# Mutating a minibinder against a cyanovirin-N domain protein

The target was a cyanovirin-N domain-containing protein from Sordariomycetes fungi.

Target sequence: MKSSGLISTLMAAALLPAAQATWCQFFYDDHCSNSASGSTNFDCANNNIFPNNGGYVKCHRTKANHQACQVHRCPDGSCTTGKTYNVLADESCINLEGAGPYYQLHIS

Starting minibinder, 72 residues: LPLNLKNPTEEDRRRAARFREALRATGTADAAAAATGDPDVGETIKKGFNTDSPKFLSHAEEFFEDYIAELQ

Co-folded model of the target and the binder:
């Protein structure tokens, strides 16, 4: 009767510490109501480049810290050019003045 | 391995071309992944785009057209 429940608890606890981040979602409209990214929340600490055609962005944090996310709209996948926006993690809907076609995020 | 968006290889572009054709034939990213045996290409477009949007296939097609164009 030993250990099975405790081991399950430990595995669940090991998964929880990875959840703290600033997250962004992308939208087609200026009210951020028509999702371009669906169920995906992009972690601002994850600098992988990804394709998306949304022209509006909304970012949030899971804690009370009011961080920002640098949102880089790139004309190609190298992300060496393009515009960068400092987007507050306060769920404001921000116009990116164009729609992707690639994005890269940095936590600010 | 996921498609390399920053420094695409010739093989990455051929993988994308095969997936594009399978996507056209099947209509969904999951069916195209099964048909090609390449789920990593499918995950790139599913994570990037809203799969529930009526614009999903057109945006995936635009991505593939741009990504593959340097193959020629």
């Amino acid at each position: 009767m030993k250990s099975s429940g405790l081991i399950s608890t430990l595995m669940a606890a090991a998964l929880l510490p990875a959840a703290q981040a600033t997250w962004c979602q992308f939208f087609y409209d200026d009210h951020c109501s028509n999702s371009a990214s669906g169920s995906t929340n992009f972690d601002c600490a994850n600098n992988n480049i990804f394709p998306n055609n949304g022209g509006y962005v909304k970012c949030h944090r899971t804690k009370a810290n009011h961080q920002a996310c640098q949102v880089h709209r790139c004309p190609d996948g190298s992300c060496t050019t393009g515009k960068t926006y400092n987007v507050l993690a306060d769920e404001s809907c921000i116009n990116l003045e164009g729609a992707g076609p690639y994005y890269q995020l940095h936590i600010s | 391995l996921p498609l390399n968006l920053k420094n695409p290889t010739e093989e990455d572009r051929r993988r994308a071309a095969r997936f594009r054709e399978a996507l056209r034939a099947t209509g969904t990213a999951d069916a195209a992944a099964a048909a090609t045996g390449d789920p990593d290409v499918g995950e790139t477009i599913k994570k990037g785009f809203n799969t529930d949007s009526p614009k999903f296939l057109s945006h995936a097609e635009e991505f593939f057209e741009d990504y593959i164009a340097e193959l020629q």

The site consisted almost entirely of target loops, including Y28, the stretch from S35 to G38, the run from I49 to N53, and D76 to S78. A strand supplied Y102. The binder faced this surface with its third and fourth helices, the loop between them, and a loop near its N-terminus.

All structures and binding effects described here were inferred by computation, and none was measured.

## 1. T to F at position 44

T44, in the binder's third helix, rested against target P51. Replacing it with phenylalanine was computed to be unfavorable, so the starting design remained the parent sequence, the one on which the next mutant was built. The mutant could not be placed reliably on the target. An aromatic ring may have needed more room than was available beside the proline.

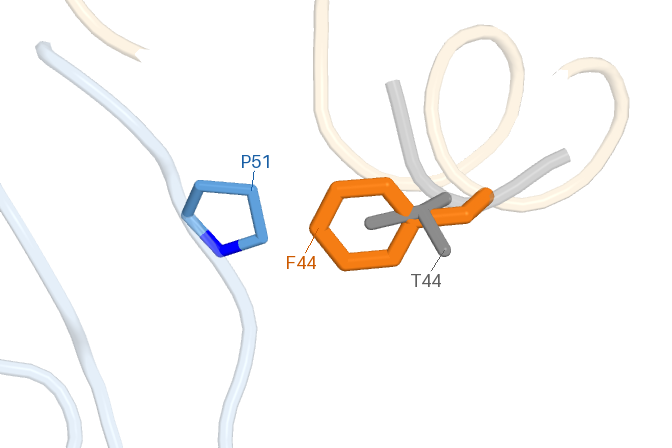
T to F at position 44, overlaid on the parent pose near target P51, with the old side chain gray, the new one orange and the target blue. These views use one predicted model apiece and draw its polar contacts as dashes; the description keeps to bonds found in a majority of the models.

## 2. H to T at position 59

In the fourth helix, binder H59 hydrogen-bonded to target Y28 and lay against both Y28 and N53. Threonine was strongly favored by the calculation, and this mutant became the parent sequence.

T59 let go of Y28 but kept touching N53 and now hydrogen-bonded to it, while binder E62 lost its own bond to N53. The threonine hydroxyl may have been a better-placed partner for that asparagine's amide.

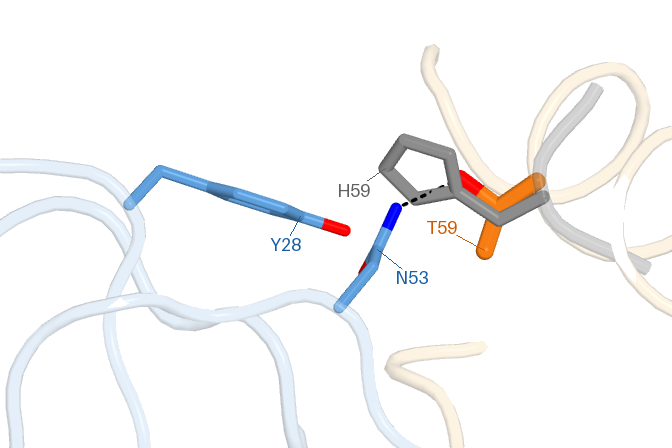
H to T at position 59, with target Y28 and N53.

## 3. K to I at position 6

Binder K6, in the N-terminal loop, touched target I49 in the parent sequence. The mutation to isoleucine was computed to be highly unfavorable and was dropped. Although pairing two isoleucines looks reasonable, no dependable binding arrangement emerged. This loop position may have suited a flexible, charged side chain better than a branched, greasy one.

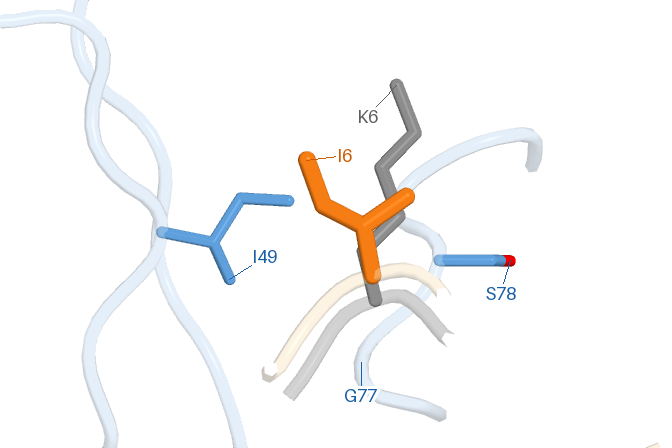
K to I at position 6, with target I49, G77 and S78.

## 4. G to R at position 48

G48, at the end of the binder's third helix, made a backbone hydrogen bond to target N52. The calculation strongly disfavored arginine, and glycine stayed. The mutant's position on the target was uncertain. With no side chain, glycine lets a backbone approach closely, and arginine probably obstructed that approach.

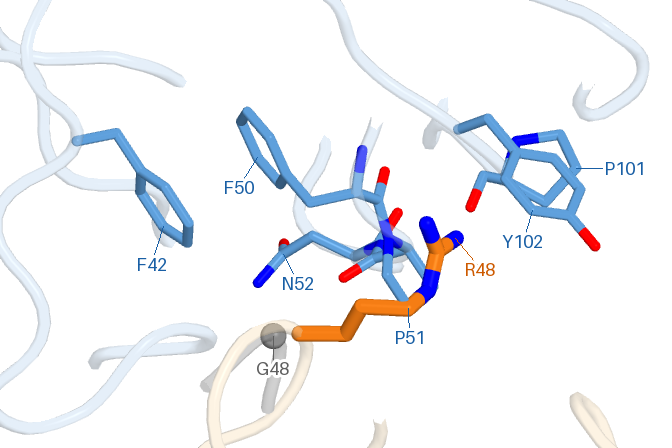
G to R at position 48, overlaid on the parent pose among target F42, F50, P51, N52 and Y102.

## 5. E to R at position 70

Near the binder's C-terminus, loop residue E70 only grazed target D76 and Y102. Reversing its charge with arginine was computed to be favorable, and the mutation joined T59 in the parent sequence.

R70 lay against D76 and formed a salt bridge with it. The likely gain came from turning a repulsion between two acids into an attraction.

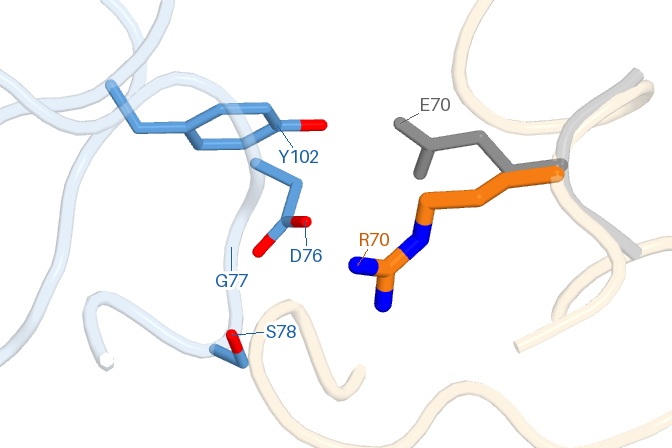
E to R at position 70, with target D76, G77, S78 and Y102.

## 6. K to F at position 55

Binder K55, in the fourth helix, leaned on target Y28. Phenylalanine here was heavily disfavored by the calculation and was not kept. F55 still touched Y28, so the contacts alone did not explain the result. Losing lysine's charge or flexibility may have mattered.

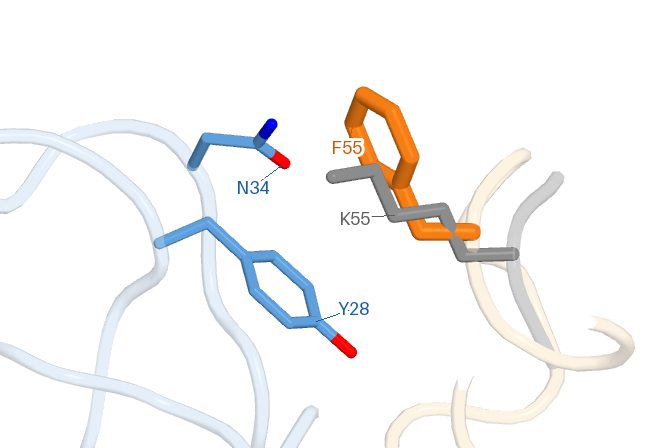
K to F at position 55, with target Y28 and N34.

## 7. N to A at position 50

From the loop between the third and fourth helices, binder N50 nestled along target S35 to G38. It hydrogen-bonded to the backbone of S35, and its own backbone paired with that of A36. Alanine was computed to be very unfavorable, leaving the parent sequence unchanged.

The modelled complex was unreliable. A methyl group cannot replace an amide's hydrogen bond, so the loop plausibly lost an anchor.

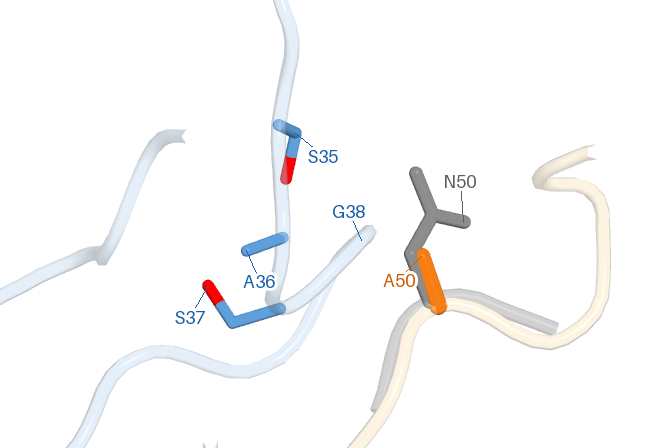
N to A at position 50, with target S35, A36, S37 and G38.

## 8. N to Q at position 50

The same binder asparagine, bonded to target S35 and A36, was next changed to glutamine. This too was strongly disfavored by the calculation and set aside, with no convincing fit to the target. Glutamine carries the same amide one carbon farther out, which suggests that the group's exact reach mattered.

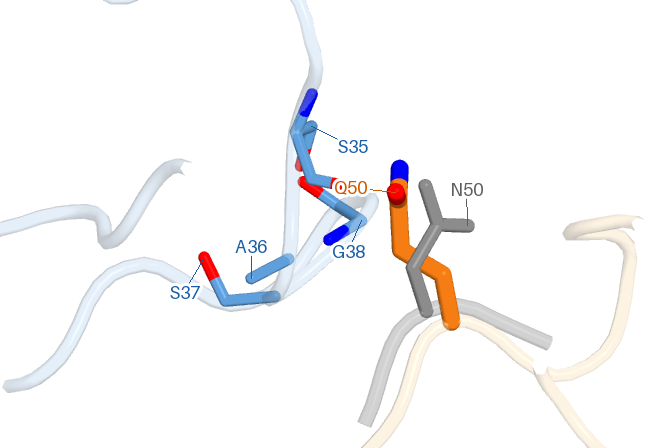
N to Q at position 50, overlaid on the parent pose beside target S35 to G38.

## 9. G to Q at position 48

Glutamine replaced binder G48, whose backbone bonded to target N52. The mutation was computed to be highly unfavorable and was discarded. No trustworthy contacts could be read from the model. Since a neutral side chain fared as poorly as arginine, crowding seemed a likelier cause than charge.

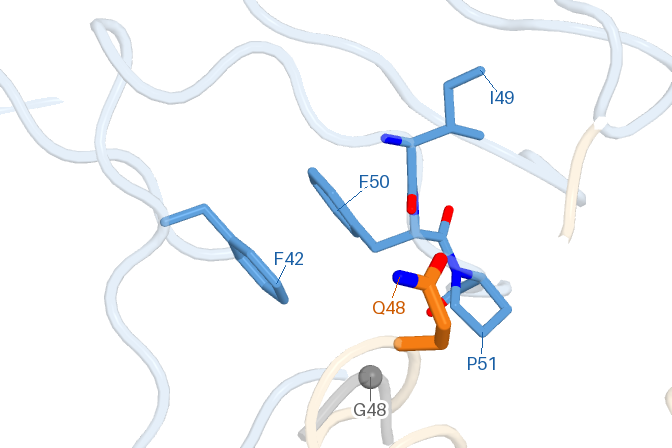
G to Q at position 48, overlaid on the parent pose near target F42, I49, F50 and P51.

## 10. T to Q at position 59

Binder T59 touched target N53 and hydrogen-bonded to it. The calculation disfavored glutamine by a wide margin, so threonine remained. Glutamine can also make hydrogen bonds, but the mutant had no well-defined placement, and the cause was unclear.

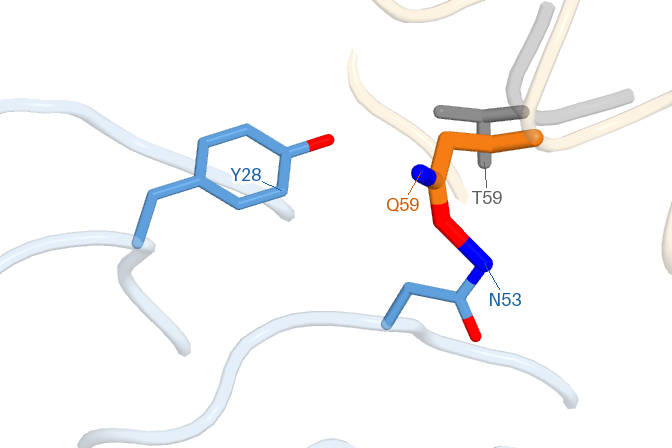
T to Q at position 59, with target Y28 and N53.

## 11. F to L at position 49

Binder F49, in the loop after the third helix, sat against target P51 and N52. Leucine was computed to be very unfavorable and was not carried forward. How this mutant would dock was uncertain. Aromatic rings often stack well on proline, and leucine, though hydrophobic, probably could not replace that broad, flat face.

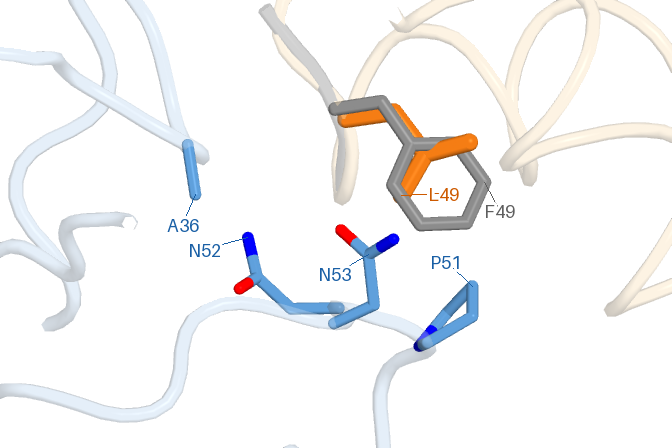
F to L at position 49, with target A36, P51, N52 and N53.

## 12. K to P at position 55

Binder K55, the neighbor of target Y28, was changed to proline. The mutant was sharply disfavored by the calculation, and the parent sequence stood. No reliable complex was predicted. Proline removes both reach and charge, and its rigid ring may also have disturbed the helix.

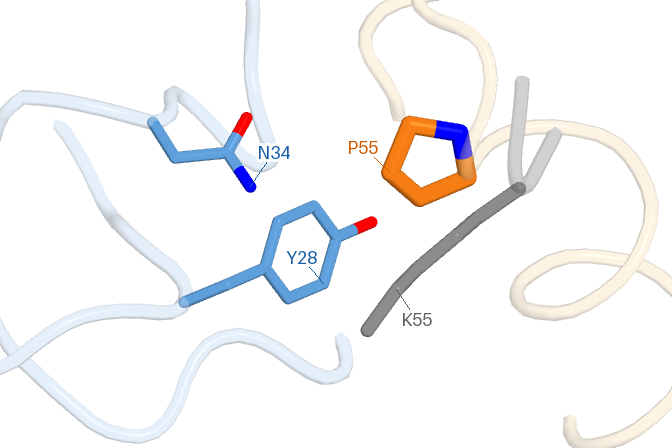
K to P at position 55, with target Y28 and N34.

## 13. G to L at position 48

Leucine took the place of binder G48, the backbone partner of target N52. It was computed to be strongly unfavorable and was rejected, again without a credible bound structure. Charged, polar and hydrophobic replacements had now all fared badly, pointing to a lack of space or a backbone shape that glycine adopts most easily.

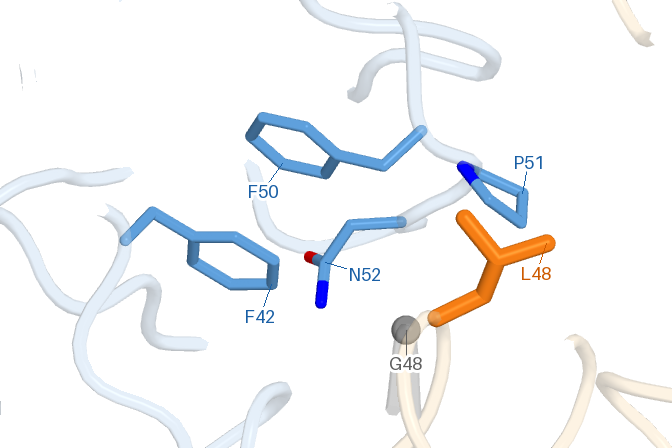
G to L at position 48, overlaid on the parent pose near target F42, F50, P51 and N52.

## 14. K to R at position 55

Binder K55, lying against target Y28, was exchanged for arginine. The calculation favored this mutation, which entered the parent sequence alongside T59 and R70.

R55 touched the same tyrosine, so no new partner accounted for the gain. Arginine keeps lysine's positive charge and long reach, and its flat guanidinium group may have sat better against the aromatic ring.

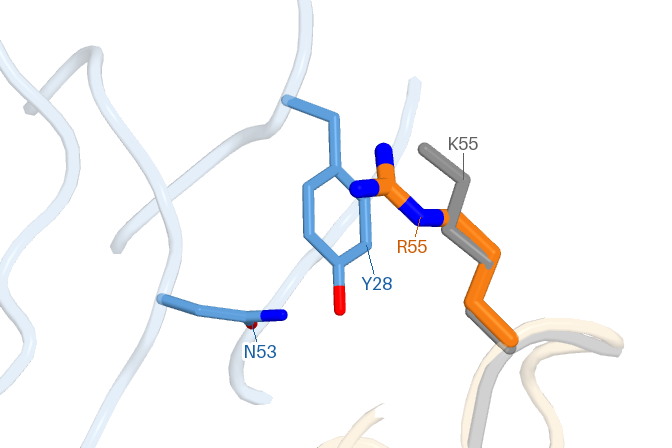
K to R at position 55, with target Y28 and N53.

## 15. T to E at position 59

Binder T59, hydrogen-bonded to target N53, was mutated to glutamate. The change was computed to be roughly neutral, and the parent sequence kept threonine.

E59 touched and hydrogen-bonded to both Y28 and N53, and binder D66 gained a hydrogen bond to target Y102. The cost of pulling a carboxylate away from water may have offset these additions. Given how poorly the similarly sized glutamine did, size alone could not explain this position.

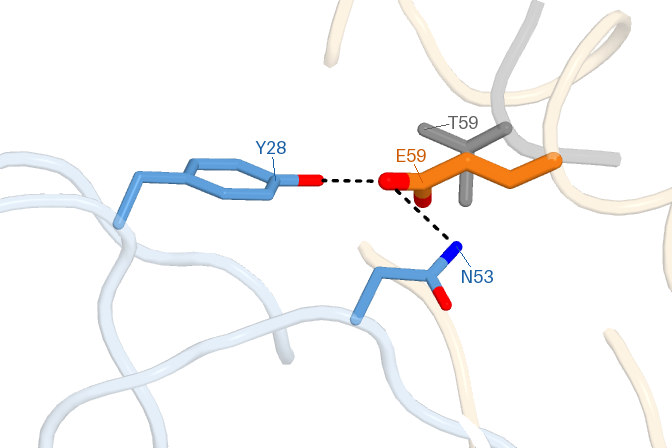
T to E at position 59, with target Y28 and N53.

## 16. L to R at position 5

Binder L5, in the N-terminal loop, was tucked against target F50 and Y102. Arginine was strongly disfavored by the calculation, so leucine was retained. The prediction gave no dependable placement, plausibly because a charged group suited this hydrophobic patch poorly.

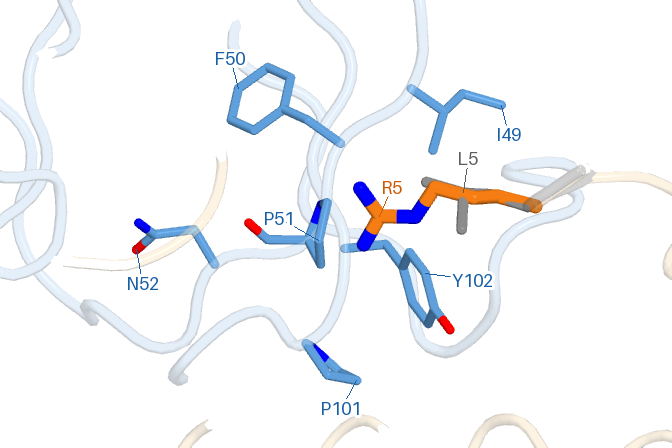
L to R at position 5, overlaid on the parent pose among target I49, F50, P51 and Y102.

## What the target wants from a binder

The best design combined H to T at position 59, E to R at position 70 and K to R at position 55. It was computed to be far more favorable than the start, and its interface was predicted with confidence.

Final sequence: LPLNLKNPTEEDRRRAARFREALRATGTADAAAAATGDPDVGETIKKGFNTDSPRFLSTAEEFFEDYIARLQ

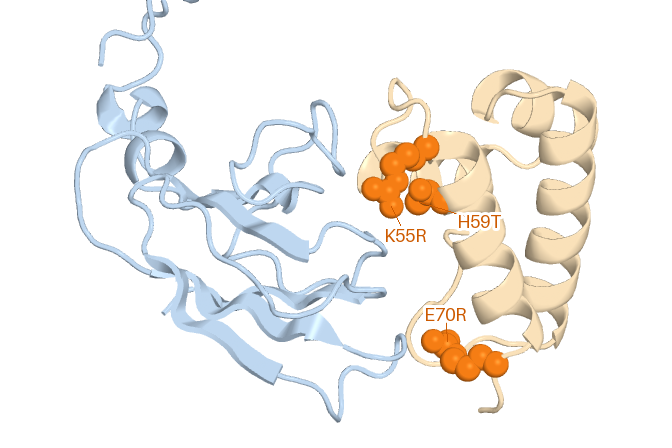
The whole final complex, with the target pale blue, the binder pale orange and the side chains that differ from the start as orange spheres.

At the center of the interface, the predictions favor keeping binder G48, F49 and N50: glycine for a close backbone approach to target N52, an aromatic ring against P51, and a short amide reaching the backbone of S35. Nearby, they prefer threonine to a bulky ring at binder position 44, leucine at 5 against target F50 and Y102, and lysine over isoleucine at 6. Binder F63 also touched target P51 and Y102, but was never varied.

Around that center, they favor arginine at binder position 55 against target Y28, and arginine at 70 opposite target D76. Position 59 appears to need a well-placed hydrogen bond to target N53, with threonine and glutamate serving about equally, and histidine and glutamine much worse.

The calculations argue against adding a side chain at position 48, shortening or lengthening N50, trading F49 for leucine, putting arginine at 5, or placing phenylalanine or proline at 55. Extra hydrogen bonds alone did not guarantee better predicted binding.